Mutating a nanobody against the archaeal protein Alba

The surface of Alba that this nanobody covered was mostly one face of a helix, with exposed hydrophobic side chains set among asparagines. A loop lysine and part of another helix lay at its edges. Alba is a DNA/RNA-binding protein from Archaea, and the binder was a 124-residue VHH domain.

Target sequence: MSAQPSSIYIGKKPLLNYVLAAMINFNSGVDTVILKARGNMIGKAVDVARMVIERMLNTVKIEDIKIDSEFIEQEGGGKRRVSTIEITLKHELA

Starting nanobody: QVQLQESGGGLVQTGGSLRLSCKASGRIFIIYIMAWSRQAPGKQREFVASIIPVDGNTYYSGSVKGRFTVSRDNAKETVYLQMNDLKPEDSAVYYCAAKLPDLGDLVPGGKTYWGRGTQVTVSS

Folding the sequences together gives this model.
Amino acid sequence: MSAQPSSIYIGKKPLLNYVLAAMINFNSGVDTVILKARGNMIGKAVDVARMVIERMLNTVKIEDIKIDSEFIEQEGGGKRRVSTIEITLKHELA
Amino acid sequence: QVQLQESGGGLVQTGGSLRLSCKASGRIFIIYIMAWSRQAPGKQREFVASIIPVDGNTYYSGSVKGRFTVSRDNAKETVYLQMNDLKPEDSAVYYCAAKLPDLGDLVPGGKTYWGRGTQVTVSS
């Protein structure tokens, strides 16, 4: 049996929306949330993680951080490499 | 499922003050928008005040701004409405409400949970 972690892809929505989305997922009983971001959204993902931990009164911890890269397609058929991050947050049961 | 229990209503003279409380049960108070609404006889229910999760910003209807203050105590899972300079027009049943924020495609908007209400009567 596998527990499916929830993934949240960080984009242009307000920062607070991602924080709340993570907290709502934990509240629903999910014990693992993965914040995924690339390029100029990586700093925002770090901010989301920090705020979730702060708001959850340290009952959530960073389990893992993976840094990598991927190619994305550009208009006109080209590709470019961008940095990626996956921040795995784990809710520790009290 | 969230259950809400209001208290603190009663009879008060014009110019007086009351503090309403709303105790939430069923967990996870911190992620909800908490709000107060009121309904006078024969009138539609109207918004009074709200406090949003996380950053705690507050919003008020124009008719109560400057006189009423909403606040929350996350440890006690309770939201308060301090009502000062009360007027006969403030007489109503006051309802506590809780709703998950609508976060678009991140989290669809949720059901609104309502308390049973507490009567506030302001005499001349």

Nothing here was measured: the structures were modelled, and each mutation's effect was inferred from how favorable the predicted interface looked. Residues are numbered sequentially along each chain, not by an antibody scheme.

At the start, the nanobody's CDR1 loop lay against Alba's Met23, Ile24 and Asn27, and CDR2 against Leu16, Leu20 and Arg55. CDR3 covered the target from Lys13 to Ile24, with its Asp105 forming a salt bridge to that lysine. A script chose the mutations, and each mutant was built from the best design so far and compared with it.

The L106I mutant, in CDR3, was predicted to bind more weakly. Leu106 had rested against the target's Lys13, Asn17, Tyr18 and Ala21, whereas the mutant could not be placed on Alba with confidence. Isoleucine is the same size as leucine but branches nearer the backbone, so the site may be sensitive to shape. The starting design was retained.

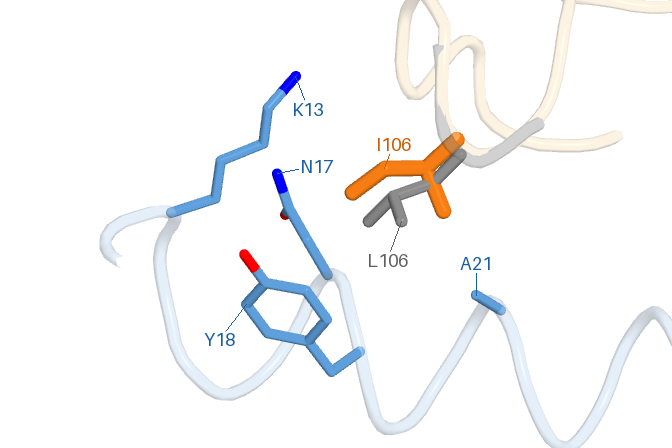
L106I beside Alba's Lys13, Asn17, Tyr18 and Ala21, with the old side chain gray, the new one orange and target residues blue. Only one of the repeated predictions is pictured each time, with dashes for its possible hydrogen bonds; the text follows the consensus of the predictions, so the two can differ.

Combining I28L in CDR1 with V107W and P108K in CDR3 was predicted to be beneficial. Leu28 kept isoleucine's contact with the target's Asn27, added a backbone hydrogen bond to it and reached Met56. Trp107 lay against Alba's Ile24, where valine had touched both Ala21 and Ile24, and position 108 had no lasting contact before or after. The longer reach of Leu28 or the broad tryptophan ring could have helped, but their effects were not separated. All three mutations were carried forward.

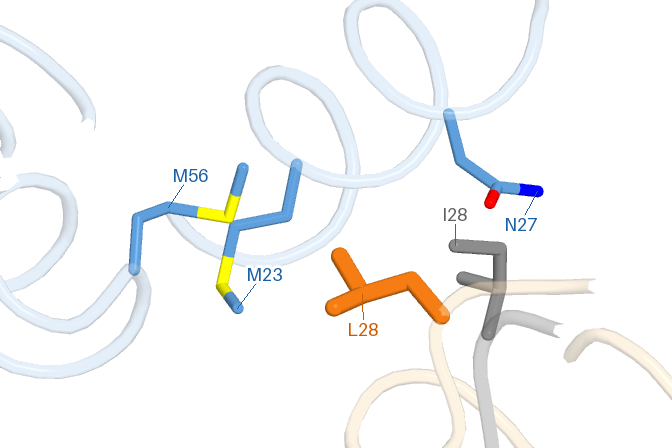
I28L with the target's Met23, Asn27 and Met56.

With L103V in CDR3, predicted binding was much weaker. Leu103 had been nestled among Alba's Asn17, Leu20 and Ala21, and the valine mutant had no reliable binding position. Alanine's small side chain leaves room on a helix surface, which leucine probably filled better than the shorter valine could.

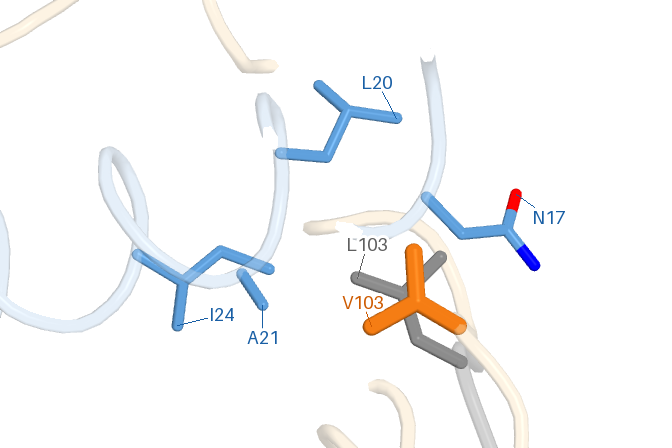
L103V with the target's Asn17, Leu20, Ala21 and Ile24.

R27L in CDR1 together with V54G in CDR2 improved predicted binding. The binder's Arg27 had only grazed Alba's Asn27, and leucine made no consistent contact. Val54 had pressed on the target's Leu16, Leu20 and Arg55, while glycine just brushed Leu16 and Arg55. The backbone hydrogen bond from the binder's Leu28 also disappeared. These losses do not explain the gain, though glycine may have let CDR2 bend more comfortably. The pair became part of the best design so far.

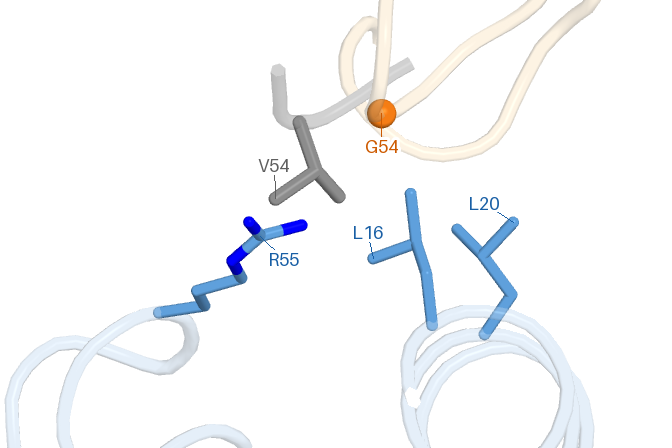
V54G with the target's Leu16, Leu20 and Arg55.

A mutant carrying P53N in CDR2 and W107V in CDR3 was expected to be a much weaker binder. Pro53 had sat on Alba's Leu20 and Trp107 on its Ile24, but no dependable arrangement emerged for the mutant. Asparagine replaces a rigid, nonpolar ring with a polar group, and valine offers less surface than tryptophan, so either could have contributed.

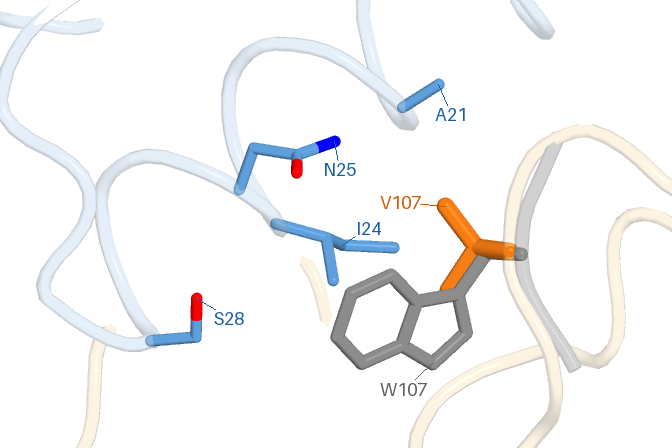
W107V with the target's Ala21, Ile24, Asn25 and Ser28.

L28I in CDR1, with L100F and L103G in CDR3, was predicted to be strongly deleterious. The three leucines had contacted Alba's Asn27, its Ile24 and its Asn17, Leu20 and Ala21 patch, respectively. The mutant's placement was uncertain. Removing the side chain at 103 is a likely cause, given the valine result, which leaves the other two mutations hard to judge.

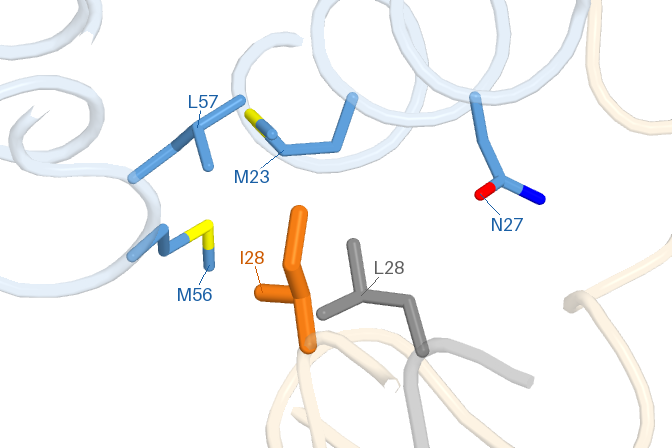
L28I with the target's Met23, Asn27, Met56 and Leu57.

The single CDR2 mutation I52S was predicted to make the nanobody bind more tightly. Neither isoleucine nor serine kept up any contact with Alba, so the contacts offer no explanation. A small polar residue might help the loop settle and present the neighboring Pro53, but that is conjecture. Ser52 joined the best design so far.

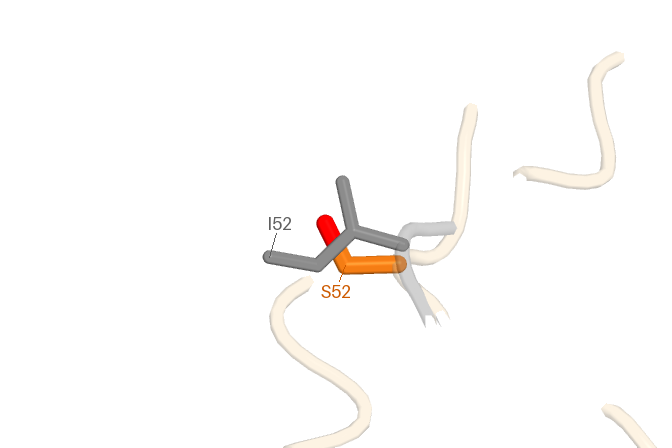
I52S, with no target residue near enough to be drawn.

Predicted binding was greatly reduced by I31K in CDR1 combined with L103I. Ile31 had fitted against the target's Met23, Ile24 and Asn27, and Leu103 against Asn17, Leu20 and Ala21. The mutant found no convincing position on Alba. Lysine would bring a charge onto a largely hydrophobic patch, while isoleucine at 103 shares valine's branching near the backbone, and both are plausible liabilities.

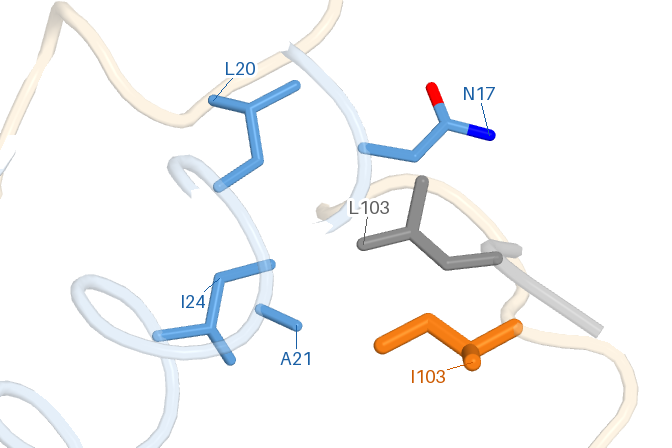
L103I laid onto the earlier design's pose, with the target's Asn17, Leu20, Ala21 and Ile24.

W107V and K108P, which restored the original residues at those CDR3 positions, gave weaker predicted binding. Val107 touched Alba's Ala21 and Ile24, where tryptophan had touched only Ile24, and position 108 again had no stable contact. Reaching an extra target residue was therefore no guarantee of a gain. Tryptophan may cover Ile24 more fully, or lysine may free the backbone from proline's constraint. The best design so far kept both.

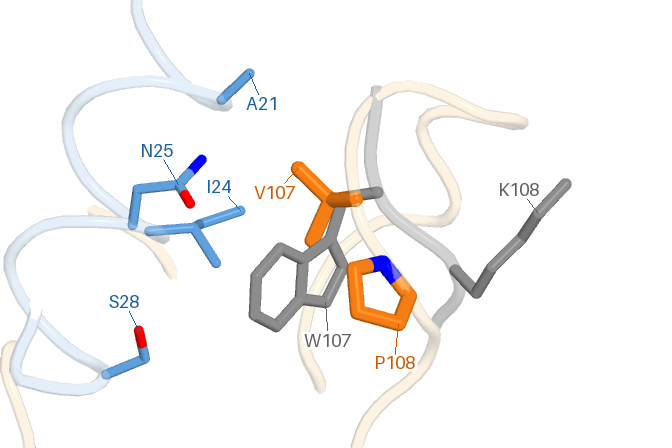
W107V and K108P with the target's Ala21, Ile24, Asn25 and Ser28.

The mutant with I30L and I31F in CDR1 and L103P in CDR3 was predicted to bind far more weakly. Ile30 had leaned on Alba's Met23 and Arg55, Ile31 on Met23, Ile24 and Asn27, and Leu103 on its usual patch. The new complex was too uncertain for its contacts to be read. Phenylalanine could crowd the helix, and proline both shortens the side chain at 103 and restricts the loop.

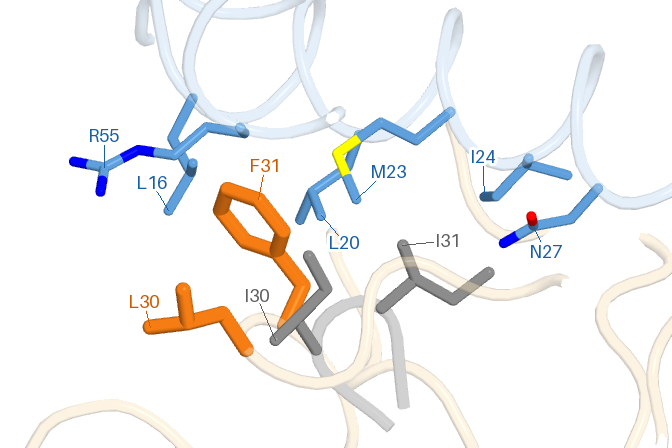
I31F and I30L with the target's Leu16, Leu20, Met23, Ile24, Asn27 and Arg55.

Pairing S52I with W107V was predicted to be highly deleterious. Position 52 remained out of steady contact, and Val107 once more lay against Alba's Ala21 and Ile24 in place of tryptophan's contact with Ile24. Part of the loss probably came from undoing I52S, which had been favorable alone. The size of the drop was consistent with Trp107 helping as well, without establishing it.

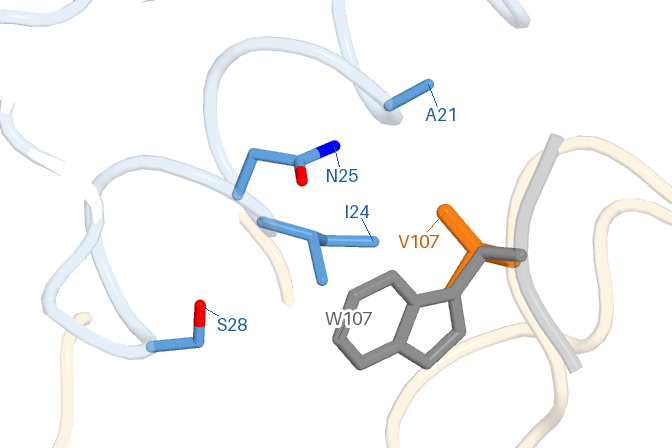
W107V with the target's Ala21, Ile24, Asn25 and Ser28.

I30V in CDR1 plus G54Y in CDR2 produced what was expected to be a weaker binder. Ile30 had contacted the target's Met23 and Arg55, but the shorter valine only skimmed Met23. Tyr54 settled against Alba's Leu16, Met51 and Arg55, making far more contact than glycine had. Either that did not make up for the loss at position 30, or a side chain at 54 carried a cost of its own.

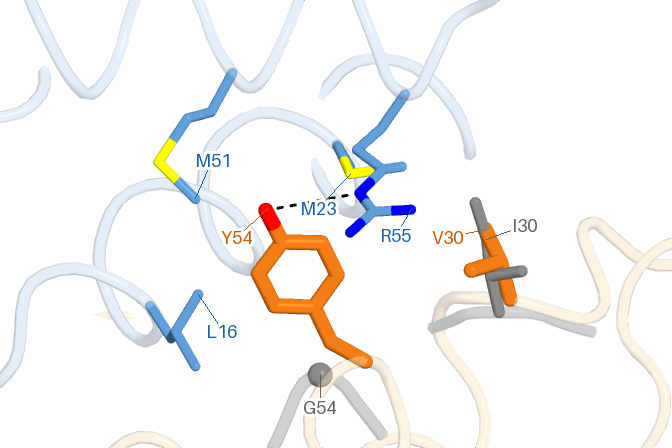
G54Y and I30V with the target's Leu16, Met23, Met51 and Arg55.

L106F on its own sharply reduced predicted binding. Phenylalanine kept leucine's contacts with Alba's Tyr18 and Ala21, but lost Lys13 and Asn17 and reached Ile8 on a strand instead. The binder's Trp107 also picked up the target's Ser28. The large, flat ring seemingly could not sit where leucine had and may have shifted CDR3. As with isoleucine, being hydrophobic was not enough.

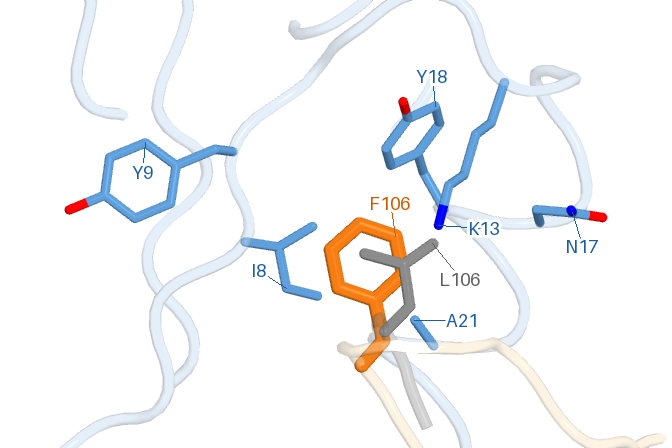
L106F with the target's Ile8, Tyr9, Lys13, Asn17, Tyr18 and Ala21.

For I31T, predicted binding was weaker. Threonine still touched Alba's Met23 and Ile24, but exchanged isoleucine's contact with Asn27 for one with Leu20. Elsewhere, the binder's Leu28 gained the target's Met23 and its Pro101 lost Ile24. A smaller side chain bearing a hydroxyl probably suited this oily patch less well, and the neighboring changes suggest that the loops adjusted around it.

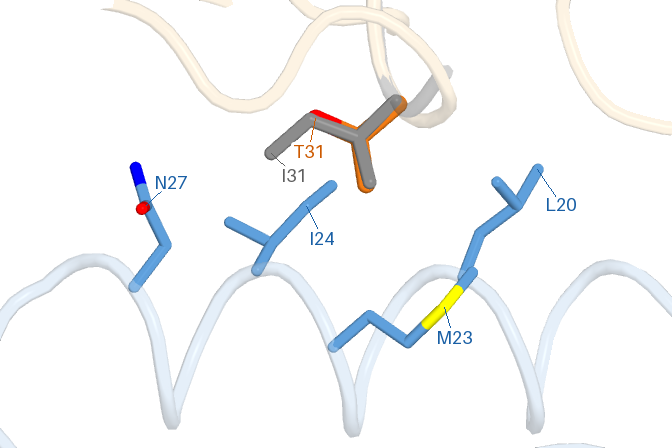
I31T with the target's Leu20, Met23, Ile24 and Asn27.

A nanobody with P53W and L103Y was expected to be a far weaker binder. Pro53 and Leu103 had both rested on Alba's Leu20, with Leu103 also touching Asn17 and Ala21. The mutant had no well-defined place on the target. Two bulky aromatic side chains around the same target leucine may have been too much to accommodate, though neither was tested alone.

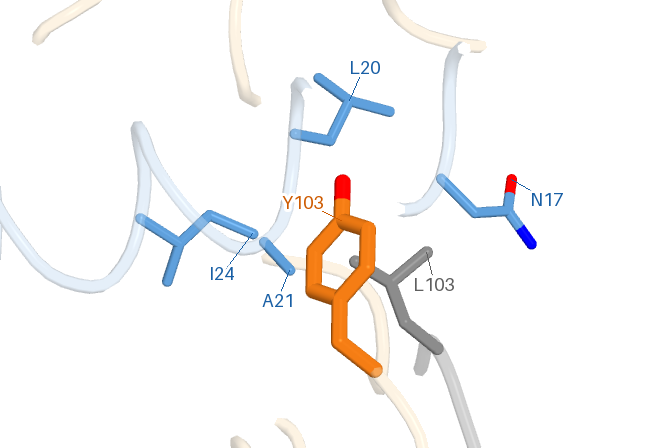
L103Y laid onto the earlier design's pose, with the target's Asn17, Leu20, Ala21 and Ile24.

When L28Q and I31L were combined with L103Y, predicted binding fell steeply. Leu28 and Ile31 had shared the target's Asn27, with Ile31 also covering Met23 and Ile24, while Leu103 held its patch further along the helix. No trustworthy complex was obtained. Glutamine added polarity and leucine altered branching, but tyrosine at 103, shared with the previous mutant, was the more obvious suspect.

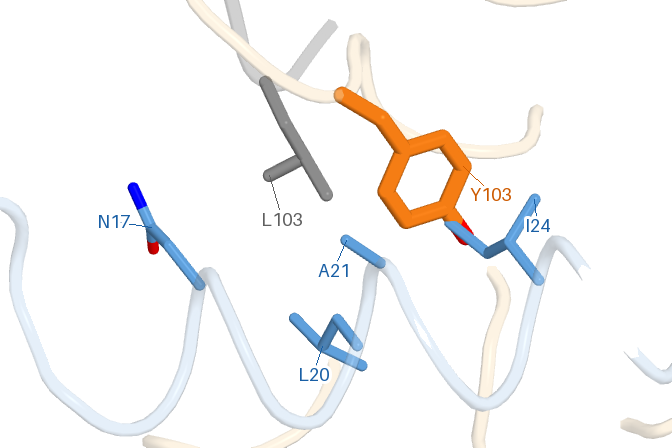
L103Y in this triple mutant, laid onto the earlier design's pose, with the target's Asn17, Leu20, Ala21 and Ile24.

The L103M mutant was predicted to bind much more weakly. Methionine preserved leucine's contacts with Alba's Asn17 and Leu20 but lost Ala21, and the binder's Trp107 gained the target's Ser28. Methionine is close to leucine in size and hydrophobicity, yet unbranched and more flexible. Together with valine, it suggested that the site favors both leucine's length and its forked tip.

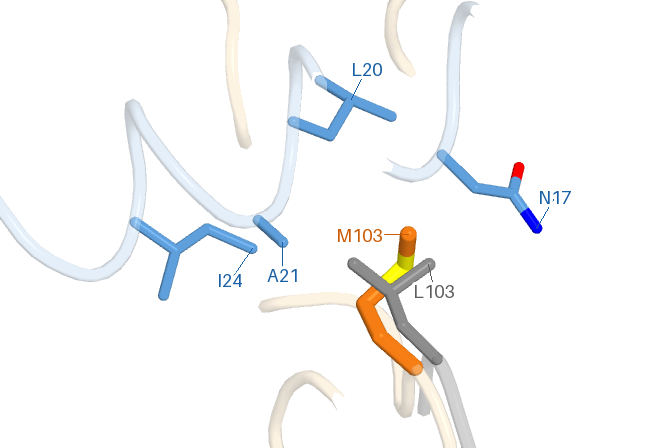
L103M with the target's Asn17, Leu20, Ala21 and Ile24.

L106A was predicted to be severely deleterious. Where leucine had spanned Alba's Lys13, Asn17, Tyr18 and Ala21, the alanine mutant could not be positioned reliably. A lone methyl group presumably left most of that space empty. Smaller, larger and differently branched residues had now all fallen short of Leu106.

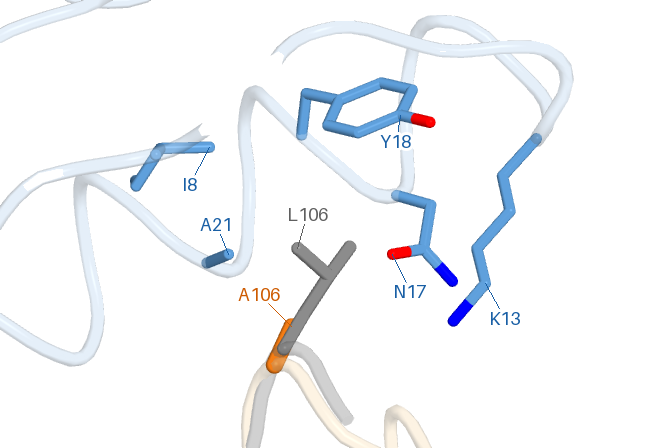
L106A with the target's Ile8, Lys13, Asn17, Tyr18 and Ala21.

With Y32L in CDR1 and L103F in CDR3, predicted binding was far weaker. Tyr32 had made only glancing contact with Alba's Asn27, whereas Leu103 had been seated on Asn17, Leu20 and Ala21. How the mutant would bind was left unresolved. A poor fit of the ring at 103 would agree with the other replacements there, although Tyr32 might also have supported its own loop.

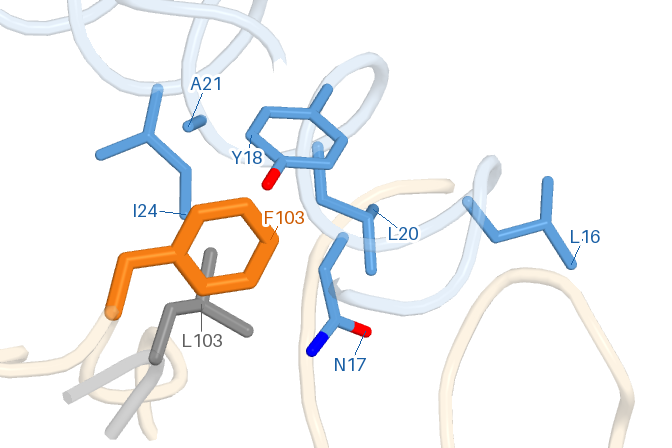
L103F laid onto the earlier design's pose, with the target's Leu16, Asn17, Tyr18, Leu20, Ala21 and Ile24.

The best design overall was the one reached with I52S, which also carried R27L, I28L, V54G, V107W and P108K. It was predicted to bind much more tightly than the starting nanobody, although its modelled interface was only moderately confident.

Final nanobody: QVQLQESGGGLVQTGGSLRLSCKASGLLFIIYIMAWSRQAPGKQREFVASISPGDGNTYYSGSVKGRFTVSRDNAKETVYLQMNDLKPEDSAVYYCAAKLPDLGDLWKGGKTYWGRGTQVTVSS

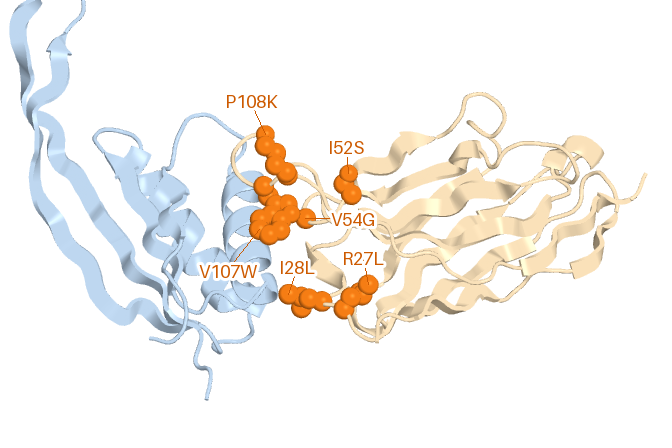
The final complex, with Alba pale blue, the nanobody pale orange and side chains that differ from the start as orange spheres.

For this surface of Alba, the predictions favor closely fitted hydrophobic side chains along the helix from Asn17 to Asn27. The clearest preferences were for two leucines in the binder's CDR3: Leu103 on the target's Asn17, Leu20 and Ala21, and Leu106 on Lys13, Asn17, Tyr18 and Ala21. Every mutant that replaced either was predicted to bind more weakly, even with a conservative substitute. In CDR1, the predictions favor isoleucine over threonine at 31, against Alba's Met23, Ile24 and Asn27.

Around that core, the binder's Leu100, Pro101 and Trp107 covered the target's Ile24, Pro53 covered Leu20, Ile30 met Met23 and Arg55, and Leu28 met Asn27. These look worth keeping, with less certainty, since none was changed alone. The same caution applies to the untested salt bridge from Asp105 to Alba's Lys13. In CDR2, the predictions favor serine at 52 and, more tentatively, glycine at 54, though neither made much contact. They argue against shrinking, enlarging or rebranching the two CDR3 leucines, against polar residues at 31, and against assuming that a side chain is better simply because it touches more of the target.